User: How can a nanobody grip a site where greasy helical side chains lie among acidic and polar ones, next to a largely polar loop? The target is YxiS from Bacillales.

Target sequence: MNERDEQVIKYYQEQEKEMILLFAQWCINHNLDPKAVYQEAYPMQPINTLLEEVLKDTIDANESDTINHELLLQVLQAFGNDDLAFVVAQYGKKTKK

Starting nanobody: QVQLQESGGGLVQPGGSLRLSCAASGFMFMMYSMYWVRQAPEKGLEWVSTISDSGDETYYKDSVKGRFTVSRDNAKNTLYLQMNSLKPEDAAQYYCAKIKLLARPRRGSLSGIDYRGQGTQVTVSS

Co-folded model of the target and the binder:
């Protein structure tokens, strides 16, 4: 694997990490436990180590900007997380602002 | 490999209009708030406008409010700035800028900028 391939892989891994961070912060903003919501979508999966890593970077709900519910659903689906998007859809009562 | 490529600048007379575009690639554009910023010769970088990730919240520097409109098309990964009623003081190099995830976008602040394009020149002269 050459340096260019390593940079592309690192880049995609960072985007996945930021997508999971966005999900986790949305949960926190809505007084939900991100690990519990994730496990509801994927009950047969082991603990997601990426989720545990990004939880260190979340902030208090009072310090966070609003994360648009519909946008989060689109992001999750774009990364192939349809089951997680479905669970998130069940929790959200949408408020555009 | 974040890339931001501005276009649409040019020479225009006072009172004229221009539409700037910013083509984004190498990141998931829809996740991020964006700034338009500008820099005139011998001046510092100046915040012009902010748009939220979904495009439903926009903010403007007071001197451009009512004349400039920021928008985005997340399906095309493109940010826009419609500039009407251009004045000589609007002449500058204009840049689009990607804001870090979870950074709180602020009016009149340049904090949280992750990447910035090379810019496009706007010149206003008679």
């Amino acid at each position: 694997m050459n340096e260019r391939d390593e940079q592309v892989i690192k880049y995609y891994q960072e985007q996945e990490k930021e997508m999971i961070l966005l999900f986790a912060q949305w949960c926190i903003n809505h007084n939900l436990d991100p690990k519990a919501v994730y496990q509801e979508a994927y009950p047969m999966q082991p603990i997601n180590t990426l989720l545990e890593e990004v939880l260190k970077d979340t902030i208090d709900a009072n310090e966070s900007d609003t994360i648009n519910h519909e946008l989060l659903l689109q992001v999750l689906q774009a990364f192939g997380n349809d089951d997680l998007a479905f669970v998130v859809a069940q929790y959200g009562k949408k408020t555009k602002k | 490999q974040v890339q931001l490529q501005e276009s649409g600048g040019g020479l225009v007379q006072p009172g004229g209009s221009l539409r700037l575009s910013c083509a984004a690639s190498g990141f998931m554009f829809m996740m991020y708030s964006m700034y338009w910023v500008r820099q005139a010769p011998e001046k510092g970088l100046e915040w012009v406008s902010t748009i939220s990730d979904s495009g439903d919240e926009t903010y403007y520097k007071d001197s451009v409010k009512g004349r400039f409109t920021v928008s985005r098309d997340n399906a095309k990964n493109t940010l826009y700035l419609q500039m009407n009623s251009l004045k000589p003081e609007d002449a500058a190099q204009y840049y689009c800028a990607k804001i870090k995830l979870l950074a709180r976008p602020r009016r009149g602040s340049l904090s949280g900028i992750d990447y910035r394009g090379q810019g496009t020149q706007v010149t206003v002269s008679s």

Model: It has to cover nonpolar surface without burying polar groups unpaired. The structures and outcomes here are all computed, with no nanobody made or tested. Numbering runs sequentially along each chain, without an antibody scheme.

User: What does P105→K do in the binder's CDR3?

Model: It ranks better and becomes the working design. Proline rests against target D65, whereas lysine lies along target E63 and hydrogen-bonds to the backbone of N62. Either the new contacts or release from proline's rigidity could help.

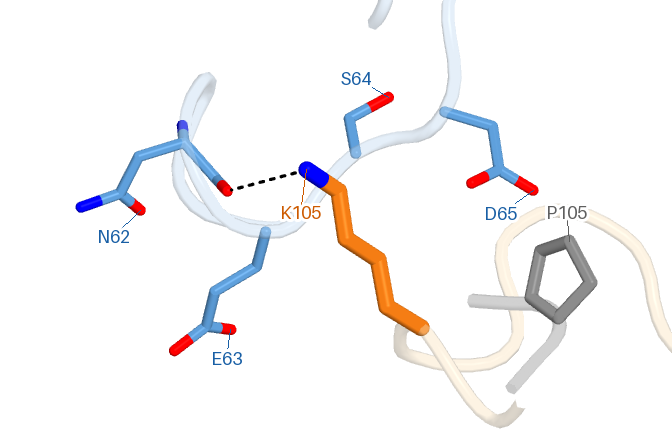
P105→K near target N62, E63, S64 and D65, with the old side chain gray, the new one orange and target residues blue. In every panel, a dashed line is a polar contact in that particular model; a bond that most other predictions lack is treated as absent in the text.

User: What about G26→V + R104→N?

Model: Predicted binding is stronger, and both replacements are kept. In CDR1, valine makes a backbone hydrogen bond to target Y11, which glycine only grazes in the preceding design. Asparagine gives up arginine's salt bridge to target E63 and just brushes D65. Binder M28 also reaches target A78, and binder K105 gains a backbone hydrogen bond with target D65. Neither replacement can be credited alone.

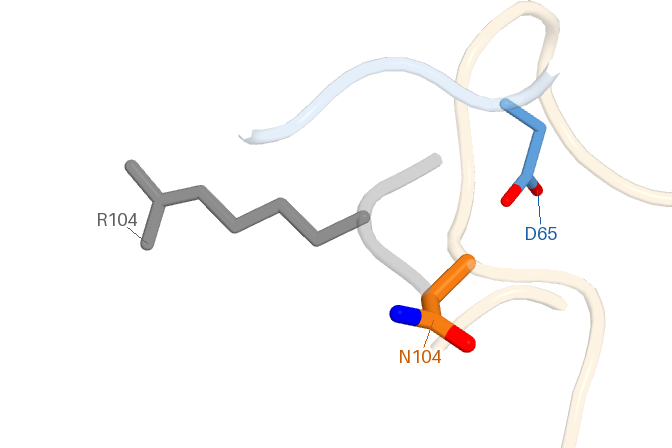
R104→N beside target D65.

User: And V26→L?

Model: It ranks about the same, so valine stays. The backbone bond to target Y11 survives, and the larger side chain adds no contact.

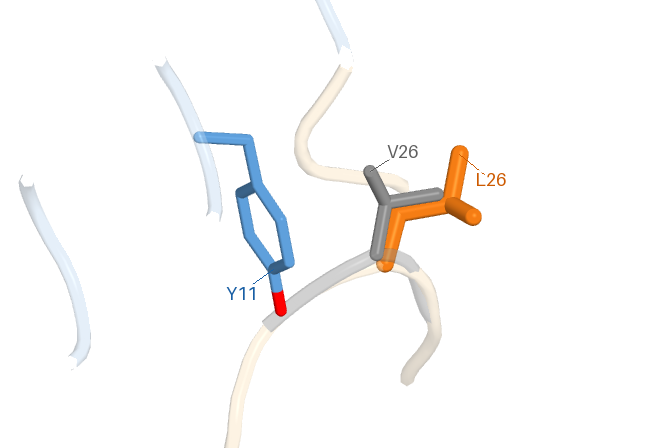
V26→L beside target Y11.

User: How does M30→F fare in CDR1?

Model: This mutant ranks far worse and is dropped. Methionine lies against target Q74 and V75, while phenylalanine meets L71 and V75. Binder Y32 loses its hydrogen bond to target Q15, and binder S54 and D56 lose their hold on target N68. The rigid ring may displace neighbouring parts of the interface.

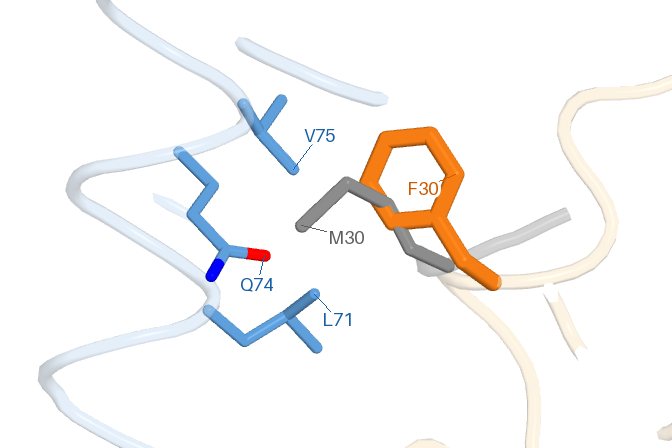
M30→F with target L71, Q74 and V75.

User: What happens with D53→R in CDR2?

Model: It is predicted to be advantageous and joins the working design. Aspartate contacts only target L71. Arginine keeps that contact, reaches target L22, forms a salt bridge with D65 and hydrogen-bonds to the T66 backbone. Its long stem and positive tip seem to suit this boundary between leucines and an acidic loop, although binder D56 and K105 lose hydrogen bonds to target N68 and D65, respectively.

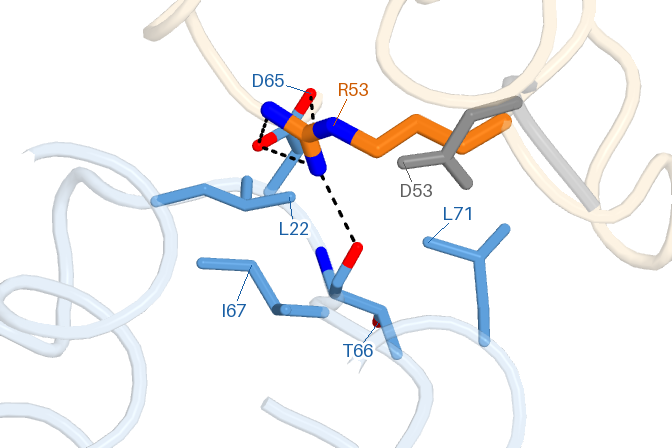
D53→R among target L22, D65, T66, I67 and L71.

User: And I99→L in CDR3?

Model: Predicted binding is essentially unchanged, and isoleucine stays. Neither side chain makes lasting contact with the target.

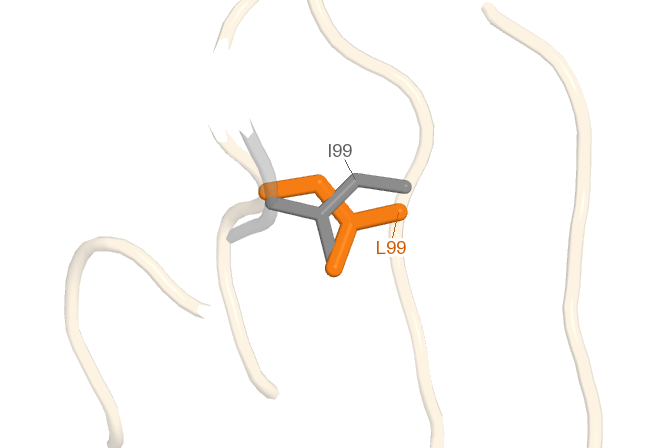
I99→L, with no target residue near enough to draw.

User: What comes of M31→L + K105→T?

Model: The mutant is expected to be a weaker binder, so neither is kept. In CDR1, methionine nestles among target E18, M19, L22 and V75, and leucine retains only V75. Threonine trades the bond to the target N62 backbone for hydrogen bonds with D65, while binder R53 loses its salt bridge there. Poorer filling by the branched leucine is plausible, but the two effects cannot be separated.

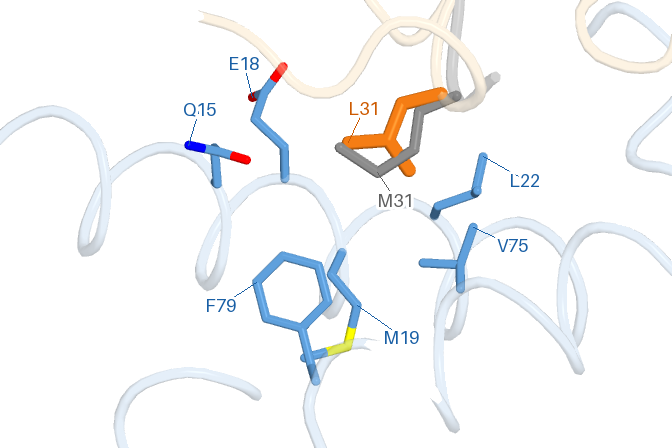
M31→L amid target E18, M19, L22 and V75.

User: How about S54→Y in CDR2?

Model: It is predicted to be tolerated, without gain, so serine remains. Serine skims target N68 and L71, while tyrosine rests against both and E70. Binder M30 loses contact with target L71, which may offset the added coverage.

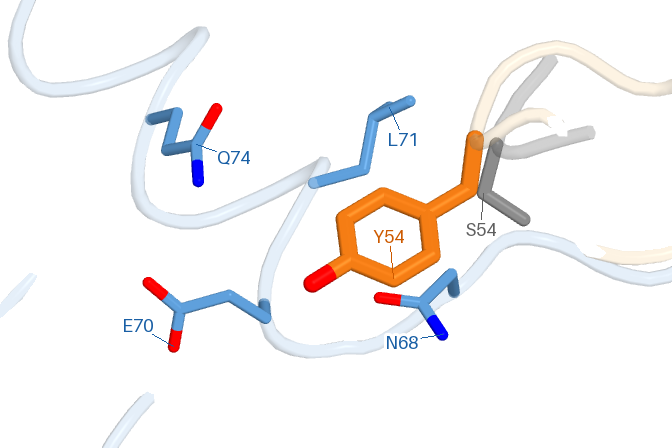
S54→Y near target N68, E70, L71 and Q74.

User: What does L101→Y do in CDR3?

Model: It ranks worse and is set aside. Leucine fits against target E18, L21 and L22, but tyrosine holds only L21. Despite new contacts elsewhere, hydrogen bonds disappear from binder Y32 to target Q15 and E18, and from binder R53 to target T66. The ring probably has the wrong shape for this space.

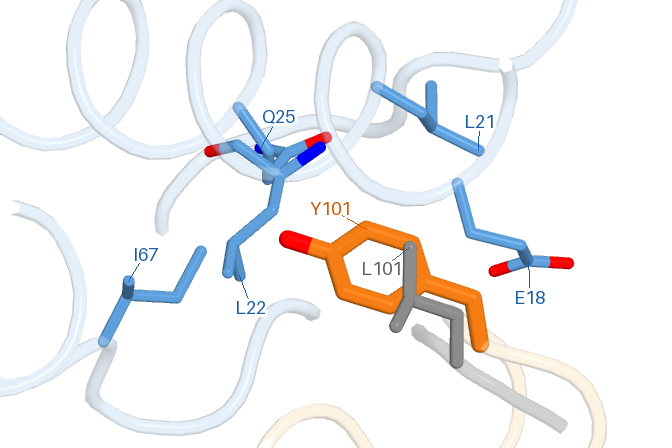
L101→Y with target E18, L21, L22, Q25 and I67.

User: And next door, L102→S?

Model: Predicted binding is weaker, so leucine stays. It covers target L21 and Q25, whereas serine makes only glancing contact with D57 and I59. Binder Y32 and R53 also lose their hydrogen bonds to target E18 and T66. A small polar group seems unable to replace that nonpolar cover.

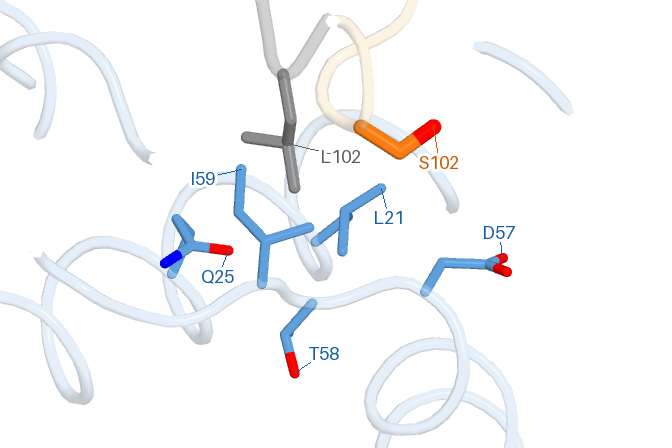
L102→S near target L21, Q25, D57 and I59.

User: What about V26→A?

Model: It ranks level with the working design, which keeps valine. Alanine loses the side-chain contact with target Y11 but preserves the backbone bond, suggesting that bulk matters little here.

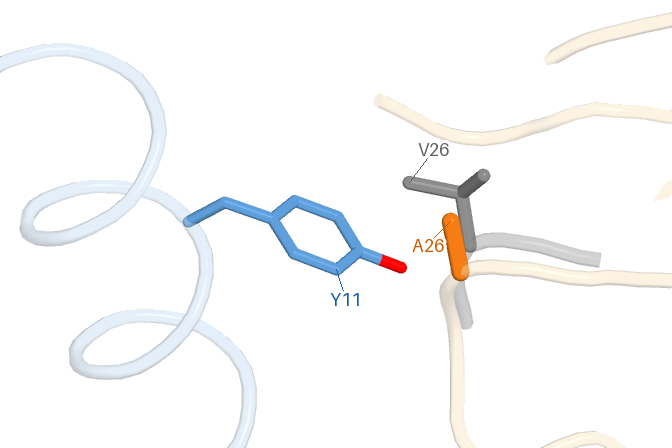
V26→A beside target Y11.

User: How does M31→F fare?

Model: It is predicted to be damaging and is not kept. Phenylalanine touches all of methionine's partners plus target F79. However, binder M28 loses its backbone bond to target Q15 and its contact with V75. The ring may win space at its neighbour's expense, so a residue's own contacts can mislead.

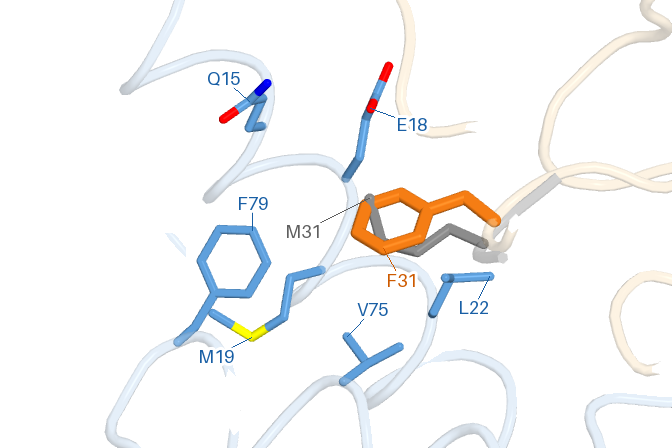
M31→F amid target Q15, E18, M19, L22, V75 and F79.

User: And V26→Y?

Model: The ranking hardly moves, and valine stays. Tyrosine has no persistent target contact, so even the backbone bond to target Y11 appears dispensable.

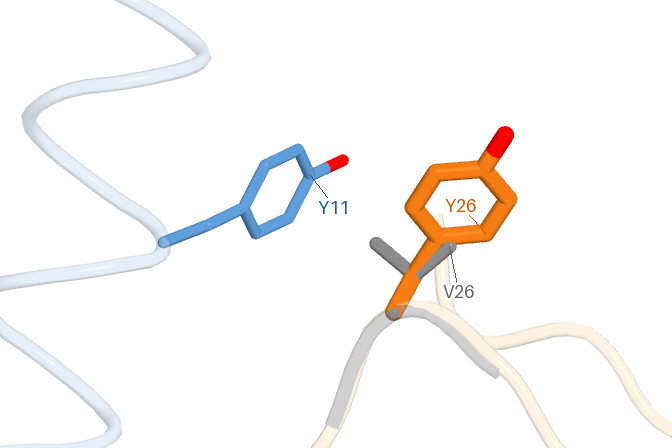
V26→Y with target Y11.

User: What happens with E57→Q + L101→K?

Model: Predicted binding is far weaker, and both are discarded. In CDR2, glutamine turns a faint contact with target T66 into hydrogen bonds. Lysine, however, abandons leucine's fit against target E18, L21 and L22, merely grazing E18 and D57. Binder Y32 and R53 lose their hydrogen bonds to target E18 and T66. Lost nonpolar contact at binder position 101 is a likely cause, though this pair does not isolate it.

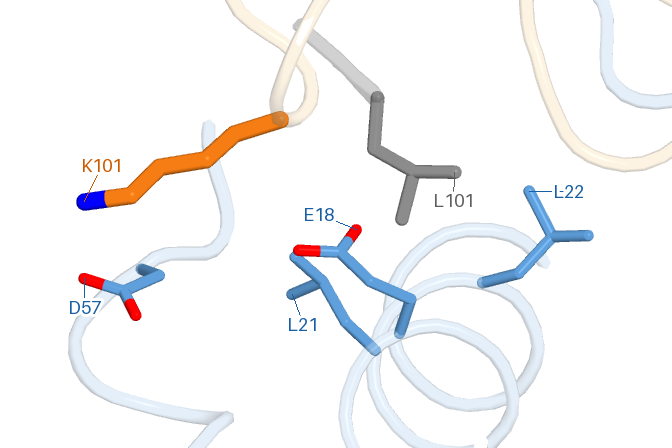
L101→K near target E18, L21, L22 and D57.

User: What about L101→P?

Model: It ranks far worse, leaving leucine in place. Proline still meets target E18 and L21 but misses L22. Binder R53 loses its bond to target T66, and binder D114 comes close to the similarly charged target E18. Proline may distort CDR3 as well as cover less surface.

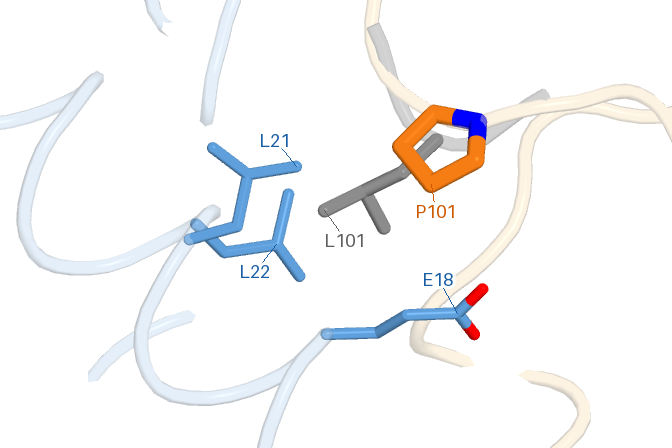
L101→P with target E18, L21 and L22.

User: And K105→V?

Model: This replacement is predicted to be tolerated but brings no gain, so lysine stays. Valine loses the bond to the target N62 backbone and only brushes D65, and binder R53 loses its salt bridge. Neither interaction therefore looks essential, and the earlier gain at position 105 may owe more to removing proline than to adding charge.

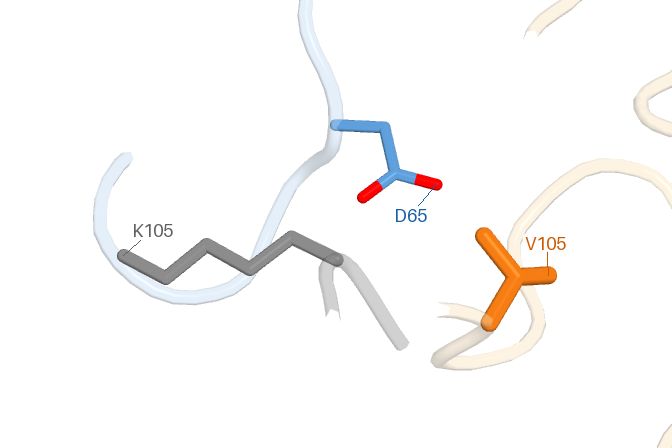
K105→V beside target D65.

User: Which design is best overall?

Model: The working design carrying G26→V + D53→R + R104→N + P105→K. It ranks far better than the start, and its interface is predicted with confidence.

Final sequence: QVQLQESGGGLVQPGGSLRLSCAASVFMFMMYSMYWVRQAPEKGLEWVSTISRSGDETYYKDSVKGRFTVSRDNAKNTLYLQMNSLKPEDAAQYYCAKIKLLANKRRGSLSGIDYRGQGTQVTVSS

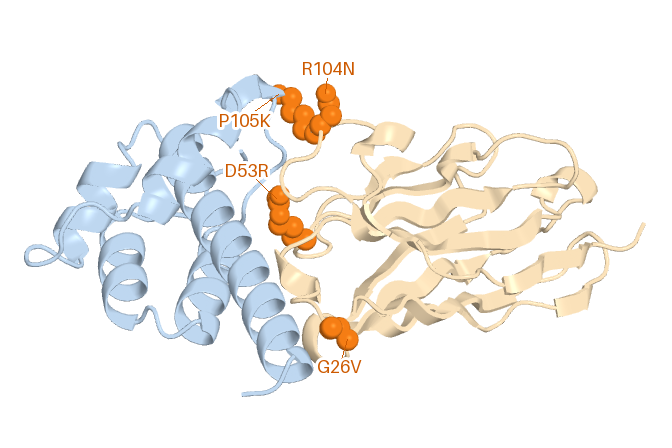
The final complex, with the target pale blue, the binder pale orange and side chains that differ from the start as orange spheres.

User: What does this target want from a binder?

Model: The predictions favor nonpolar side chains of closely matched shape on the helices. Flexible methionines at binder positions 28, 30 and 31 cover the patch around target M19, L22, L71, V75 and F79, while leucines at binder positions 101 and 102 cover target L21 and its neighbours. Binder Y32 supplies hydrogen bonds to target Q15 and E18, though neither it nor M28 is varied here.

Toward the target's acidic loop, the predictions favor arginine at binder position 53, spanning nonpolar and polar partners, and lysine or valine at 105. Binder V26 and N104 are supported only as a pair, and position 26 accepts small and large side chains alike. The replacements tried at 54 and 99 are neutral.

The changes to avoid are aromatic rings at binder positions 30, 31 and 101, proline at 101 and serine at 102. Leucine at 31 and lysine at 101 are also suspect, although each appears only in a double mutant.